Mutating a minibinder against a Lactococcus ThuA domain

The target is a ThuA domain-containing protein from Lactococcus, possibly a single domain of it.

Target sequence: MLSAENQRTPQQTELNGWLTPEMSALITTYVAHGGSWLALHSGMSNYPIDSGYSQMLKGYFIQHPEPLPVTYKCDLTDSPSQFVIQDEHYQVGLVDDYTHIFLRSFSDAGESVAGWRHFYGSGKVAGYVPAHDIEGMLDQQNLALLKTVVDWLLTHQSSVRWKQYLKM

Starting binder: SEKQKKEDEELLKQYRVAIDIIREVKRERGPAAGLLPPIAFFGKDPNGPAGKRAKEFMMRRARKNLEKILNGDDSDEDDEEEDEEFLQ

Structure prediction before any mutation:
Amino acid sequence: MLSAENQRTPQQTELNGWLTPEMSALITTYVAHGGSWLALHSGMSNYPIDSGYSQMLKGYFIQHPEPLPVTYKCDLTDSPSQFVIQDEHYQVGLVDDYTHIFLRSFSDAGESVAGWRHFYGSGKVAGYVPAHDIEGMLDQQNLALLKTVVDWLLTHQSSVRWKQYLKM
Amino acid sequence: SEKQKKEDEELLKQYRVAIDIIREVKRERGPAAGLLPPIAFFGKDPNGPAGKRAKEFMMRRARKNLEKILNGDDSDEDDEEEDEEFLQ
Repeated sequence: MLSAENQRTPQQTELNGWLTPEMSALITTYVAHGGSWLALHSGMSNYPIDSGYSQMLKGYFIQHPEPLPVTYKCDLTDSPSQFVIQDEHYQVGLVDDYTHIFLRSFSDAGESVAGWRHFYGSGKVAGYVPAHDIEGMLDQQNLALLKTVVDWLLTHQSSVRWKQYLKM
Repeated sequence: SEKQKKEDEELLKQYRVAIDIIREVKRERGPAAGLLPPIAFFGKDPNGPAGKRAKEFMMRRARKNLEKILNGDDSDEDDEEEDEEFLQ
């Protein structure tokens, strides 16, 4: 689970992102072999779009307005939910590849993707925009949805786990 | 700076919440749950002391977990203690 930007913006400062090609390769190799990854909030921000990390994640931060009330609408079949928190309304771009969008965001600034998930090799990947601060994170419906996302990420996903079941 | 220090403290609170969710899921799923994942929360200064510490811890666990997966090892008994040591 990652909640950290790579760098501010390429247009404002020198490019000095912390995610090296070596680190990106380790993360993507780990996930491809059965690891799980969640990019939480800033964990999708300012990573190079052509990097292995961004191709694995399939989504990227574009921009946000000043913080305002954001409505998040979830369409997961078992527990559809909607909640409103004060947040940075991330505008999110997706790469031209399949991912399952389960959460969308709505405010006076427009609408966006806010949560997505997919397989990557033998692993599982999700992006999740809520929330910028601790108050938003602790919203009871947000916590319940985040737990559902983590539950999906951590369950029954690797060749190691198949080998374990075969030994039974 | 004081602003950076407050941001780092806020992110550590979020890190604790994330750990608690992960541990709850792992407890509920038992053997069906995966290894404890790498986790990092840090602010806009990834090269500051908090940022370096957080990313180094995350990358160490990612490497450790990859090696375990490749060797068919599903053990992570010490990882909860490592998480608590990181948070101190």

Every structure and every effect on binding described here is a computational prediction, not a measurement.

1. The first variant combines P38V, F41H and E82D. Binder loop residue P38 hydrogen-bonds, backbone to backbone, with the target's M1 and rests against Y30 and W37; strand residue F41 contacts target M1, S3 and L40; E82 has no lasting contact. The variant is predicted to impair binding. The binder shifts, and V38 and H41 only graze the target, suggesting that the original rings help seat the strand.

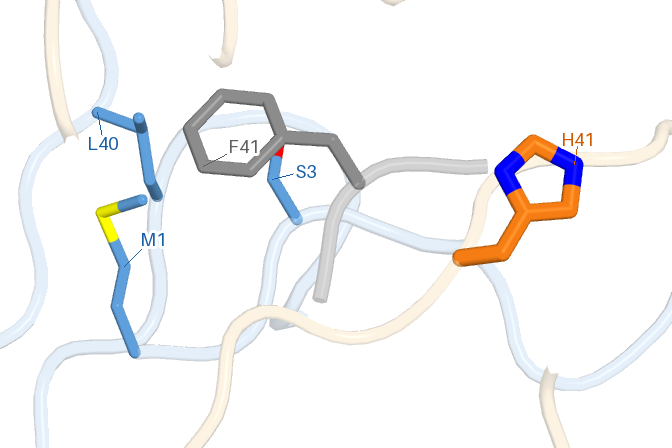
F41H beside target M1, S3 and L40, with the old side chain gray, the new one orange and target residues blue, as in all close-ups. Each close-up shows one of several predicted models, with close polar atoms joined by dashes; only those that persist from model to model count as bonds in the text.

2. V17L and E24Q alter the binder's first helix, and F41T its strand. V17 touches target M137 and L138, and E24 forms a salt bridge with target K147. Computed binding goes down. L17 also reaches target I134, but neutral Q24 cannot keep the bridge and T41 scarcely makes contact, losses that probably outweigh the gain.

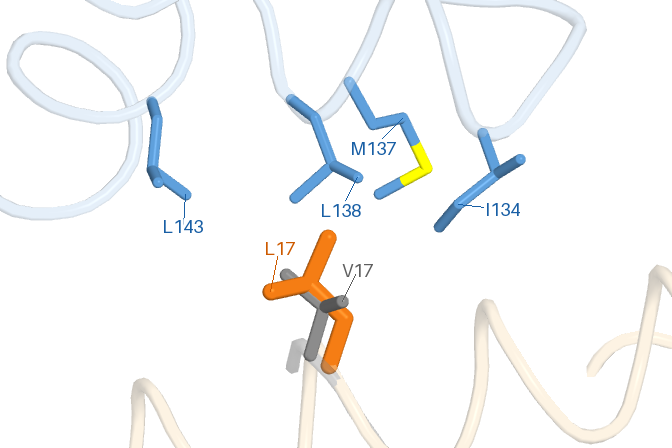
V17L with target I134, M137, L138 and L143.

3. Next come I21W, I22L and L66Y. I21 sits against target L146, K147 and V150, I22 brushes the surface nearby, and L66, in the second helix, meets target T29, Y30 and H33. These mutations are expected to hurt badly. W21 adds target L143, L22 meets V150 and Y66 keeps its partners, but the binder moves and its Q14 and V17 leave target M137. The bulkier rings may not fit the original pose.

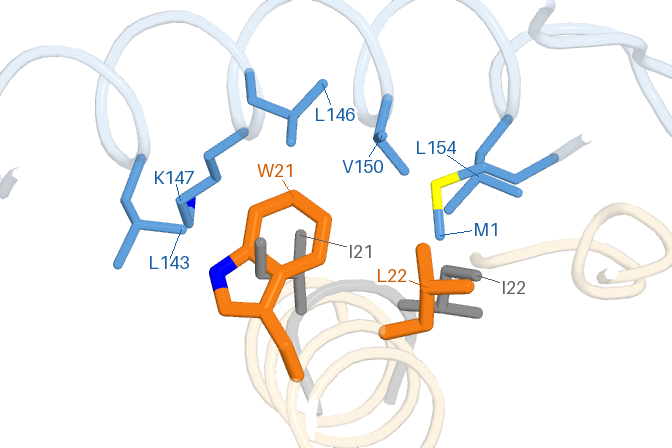
I21W and I22L near target L143, L146, K147, V150 and L154.

4. This variant carries Q14G, I21D and F42E. Q14 hydrogen-bonds to the backbone of target H132 and touches I134 and M137, while strand residue F42 contacts target A4. Predicted binding is greatly diminished, and no reliable complex emerges. Removing a hydrogen-bonding side chain and putting charges into nonpolar contacts could each be responsible.

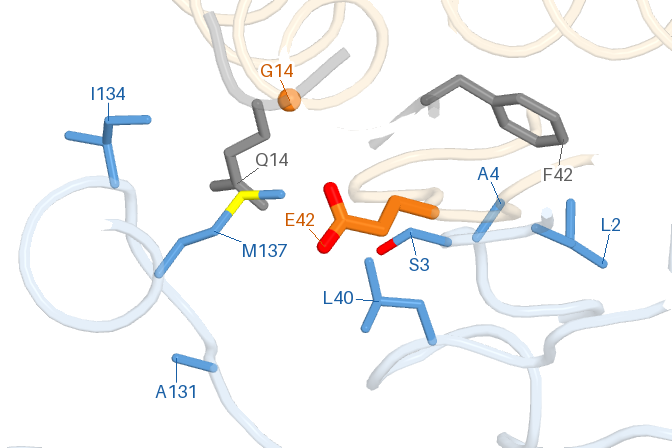
F42E and Q14G overlaid on the parent's pose, near target S3, A4, I134 and M137.

5. E10S, E24F and F42Y change the first helix's hydrogen bond to the backbone of target I134, its bridge to K147, and the ring beside target A4. Computed binding falls steeply. The binder cannot be placed with confidence, so the cause is uncertain, though losing both glutamates' polar interactions is plausible.

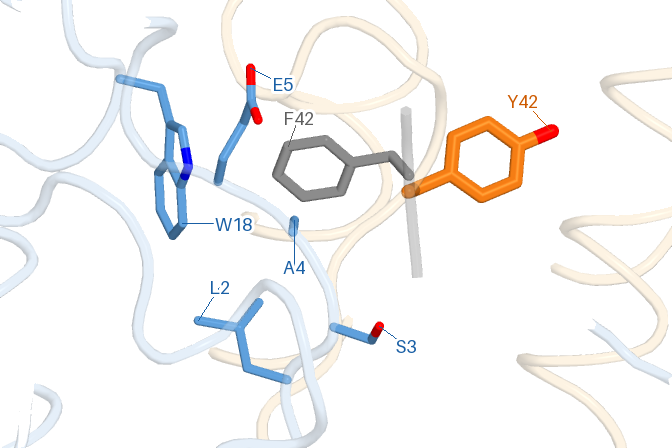
F42Y overlaid on the parent's pose, near target L2, S3, A4, E5 and W18.

6. E28A comes with M58L and A62N. E28 also bridges to target K147; in the second helix, M58 lies against target W18 and W37, and A62 skims Y30. The combination is predicted to impair binding severely. The pose changes, A28 and L58 lose steady contact, and N62 only brushes target I27. Branched leucine may lack methionine's reach, and asparagine probably suits this nonpolar face poorly.

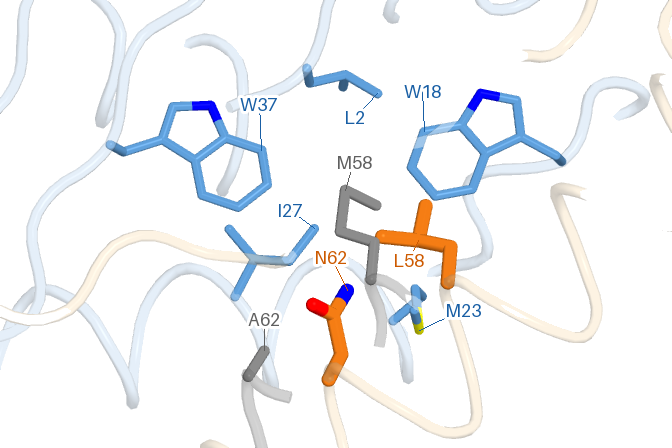
M58L and A62N among target L2, W18, M23, I27 and W37.

7. The mutations here are V25I, A32E and D73N. V25 contacts target K147, V150, D151 and L154, whereas loop residues A32 and D73 lightly touch the target's C-terminal region. Computed binding is essentially unchanged, and the parent stays. E32 gains a backbone hydrogen bond with target H156, but I25 loses K147, as does the salt bridge from binder E28. Gains and losses may cancel.

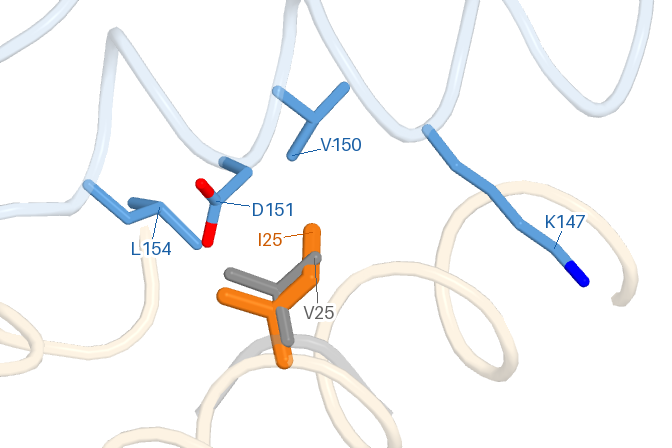
V25I with target K147, V150, D151 and L154.

8. A32R, G34R and P46A all lie in binder loops. A32 makes only glancing contacts, G34 shares a backbone hydrogen bond with target L154, and P46 rests on target W18. The variant is expected to hurt greatly, yielding no dependable pose. Glycine permits backbone angles that other residues resist, which the loop may need at position 34.

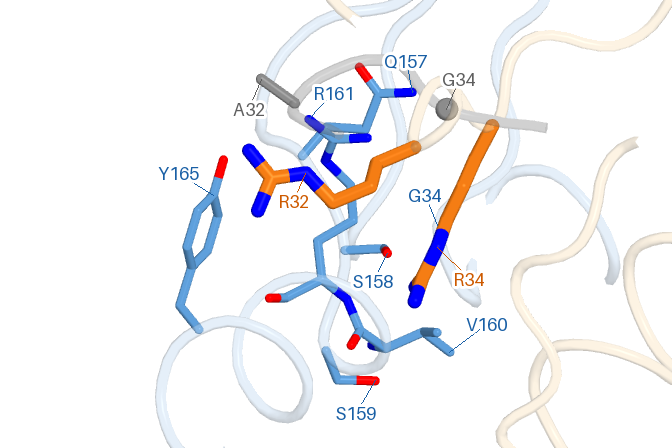
G34R and A32R overlaid on the parent's pose, near target Q157, S158, R161 and Y165.

9. V17L returns, now with I39V and P46I. The original residues touch target M137 and L138, M1, and W18, respectively. Together they are predicted to diminish binding. L17 again adds target I134 and I46 retains W18, but the shorter V39 hardly reaches M1, and binder E28 loses its bridge. Extra contact at position 17 apparently fails to compensate.

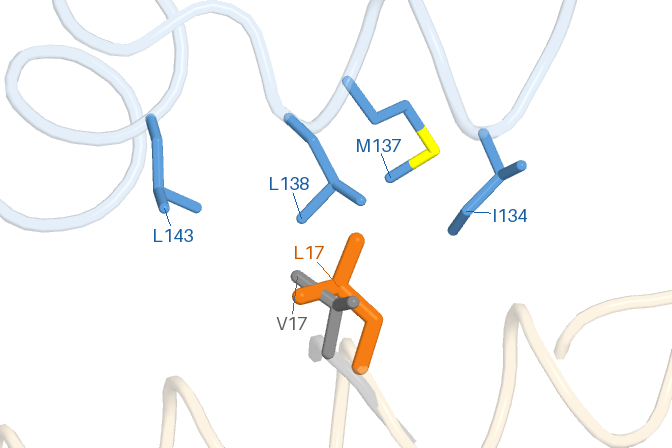
V17L beside target I134, M137, L138 and L143.

10. P38I and I69M accompany E82D, which lies off the interface. P38 bonds to the backbone of target M1, and I69, in the second helix, contacts target Y30 and H33. Computed binding declines. M69 extends to the target's G34 and G35, and I38 keeps Y30 and W37 but loses the hydrogen bond. Valine lost it too, so proline may hold the backbone in a suitable shape.

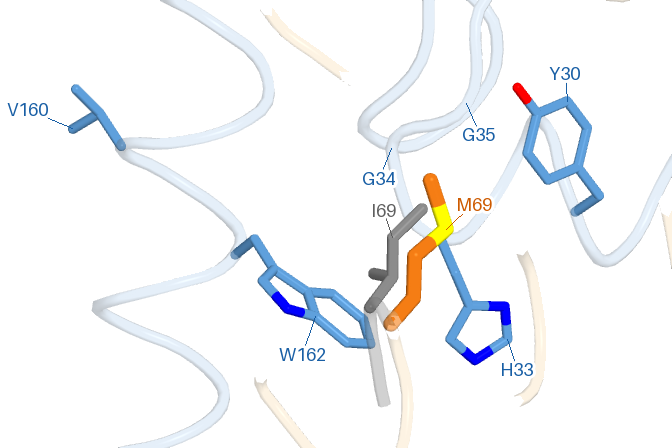
I69M near target Y30, H33, G34 and G35.

11. E24L, R29G and G34E replace the binder residues that bridge to target K147, bridge to D151 and hydrogen-bond with L154, respectively. A large drop in binding is predicted. No trustworthy arrangement is found, perhaps because the charge pairing and the loop's glycine disappear together.

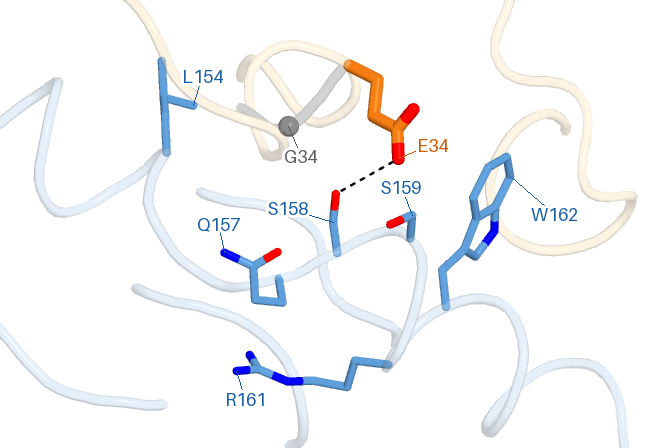
G34E near target L154, Q157, S158 and R161.

12. This variant contains R29H, A33F and R63N. R29 pairs with target D151 and touches T155, loop residue A33 skims target L154, and R63, in the second helix, contacts target L26. The changes are expected to hurt. F33 settles against L154 and N63 keeps L26, but H29 offers D151 only a hydrogen bond, probably a poor substitute for the salt bridge.

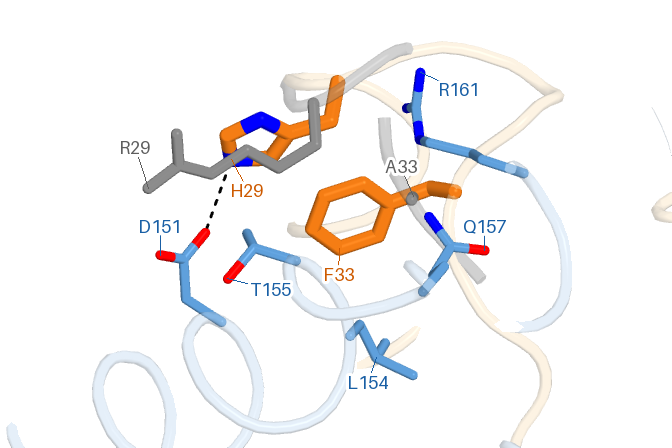
R29H and A33F with target D151, L154, T155 and R161.

13. E24V and E28Y replace the glutamates facing target K147, and G34S alters the loop beside target L154. Computed binding drops sharply, leaving the pose unresolved. Neither new helix residue can complement the lysine's charge. Every replacement of binder G34 has ended this way, though never in isolation.

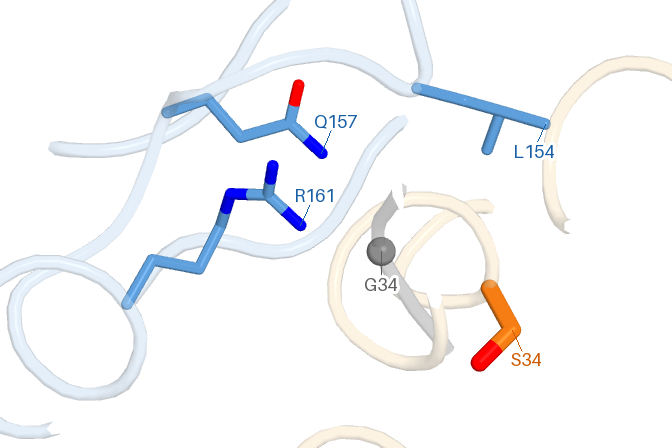
G34S overlaid on the parent's pose, near target L154, Q157 and R161.

14. A18M in the first helix joins K55R and A62V in the second. A18 touches target M1, K55 lies against W18, and A62 only skims Y30. The variant is predicted to boost binding and becomes the parent. M18 reaches target L146, V62 contacts L26 and Y30, and R55 keeps W18. Larger nonpolar side chains probably fill space the alanines left open, although no single mutation can be credited.

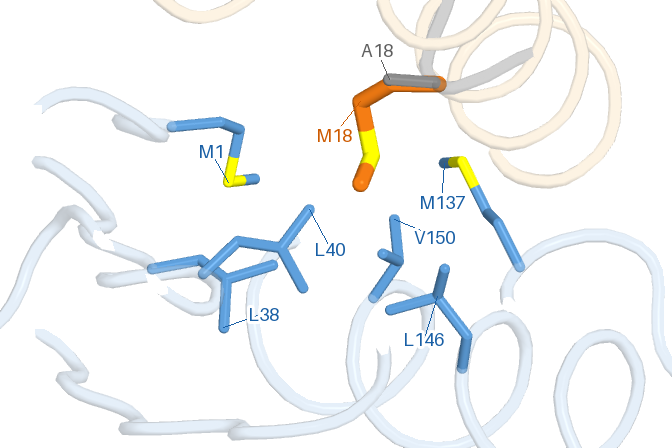
A18M among target M1, L38, L40, M137, L146 and V150.

15. E28R, K44R and N65Q are made in the new parent, where E28 pairs with target K147, loop residue K44 lies against the like-charged target R8, and N65 touches target Y30. They are predicted to impair binding heavily. Q65 keeps Y30, but R28 disengages, R44 makes only faint contacts, and the displaced binder loses its backbone bonds from G34 and P38. Repulsion between R28 and K147 may contribute.

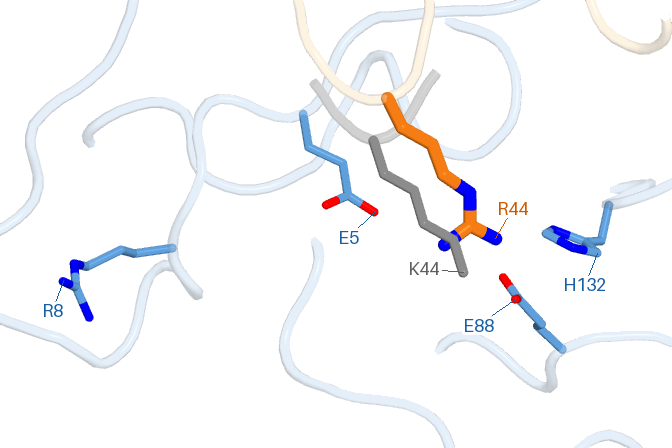
K44R near target E5, R8, E88 and H132.

16. Y15M, L36R and L70K are made in the same parent. Neither Y15, in the first helix, nor loop residue L36 holds a steady target contact, while L70, in the second helix, meets target H33. Computed binding goes up, and all three are kept. M15 and R36 remain uninvolved, K70 only brushes H33, and binder V62 gains target I27. These small contact changes do not readily explain the improvement.

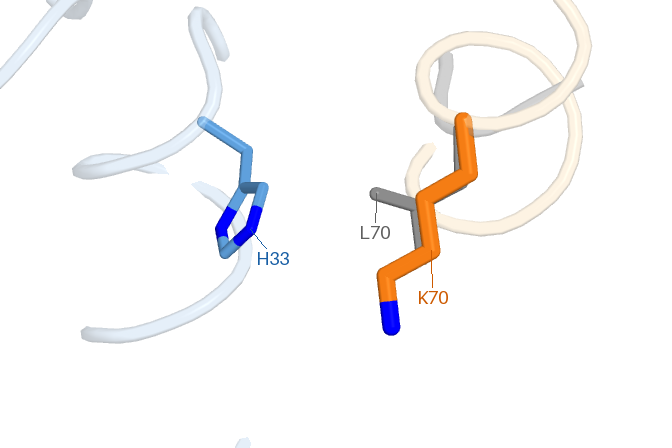
L70K beside target H33.

The best design carries Y15M, A18M, L36R, K55R, A62V and L70K, and is predicted to bind far better than the starting binder.

Final binder: SEKQKKEDEELLKQMRVMIDIIREVKRERGPAAGLRPPIAFFGKDPNGPAGKRAREFMMRRVRKNLEKIKNGDDSDEDDEEEDEEFLQ

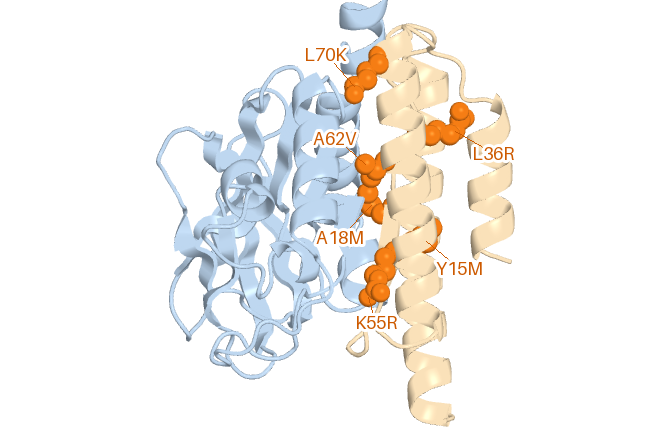
The final complex, with the target pale blue, the binder pale orange and the mutated side chains as orange spheres.

Since mutations were always made in groups, preferences at individual positions remain inferences. Along the binder's first helix, the predictions favor aliphatic side chains at V17, I21 and V25 and methionine at 18, covering the target's M137, L146, V150 and L154. Polar residues flank them: E10 and Q14 bond to the target backbone, E24 and E28 pair with K147, and R29 pairs with D151.

In the loops and strand, the predictions favor G34, P38 and phenylalanines at 41 and 42, with backbone hydrogen bonds to target L154, M1 and S3. On the second helix they favor M58, M59, V62, L66 and I69 against the largely nonpolar face formed by target W18, L26, I27, Y30, H33 and W37. They disfavor replacing G34 or P38, removing or reversing the paired charges, shrinking F41, and placing a charge or a large ring at position 21.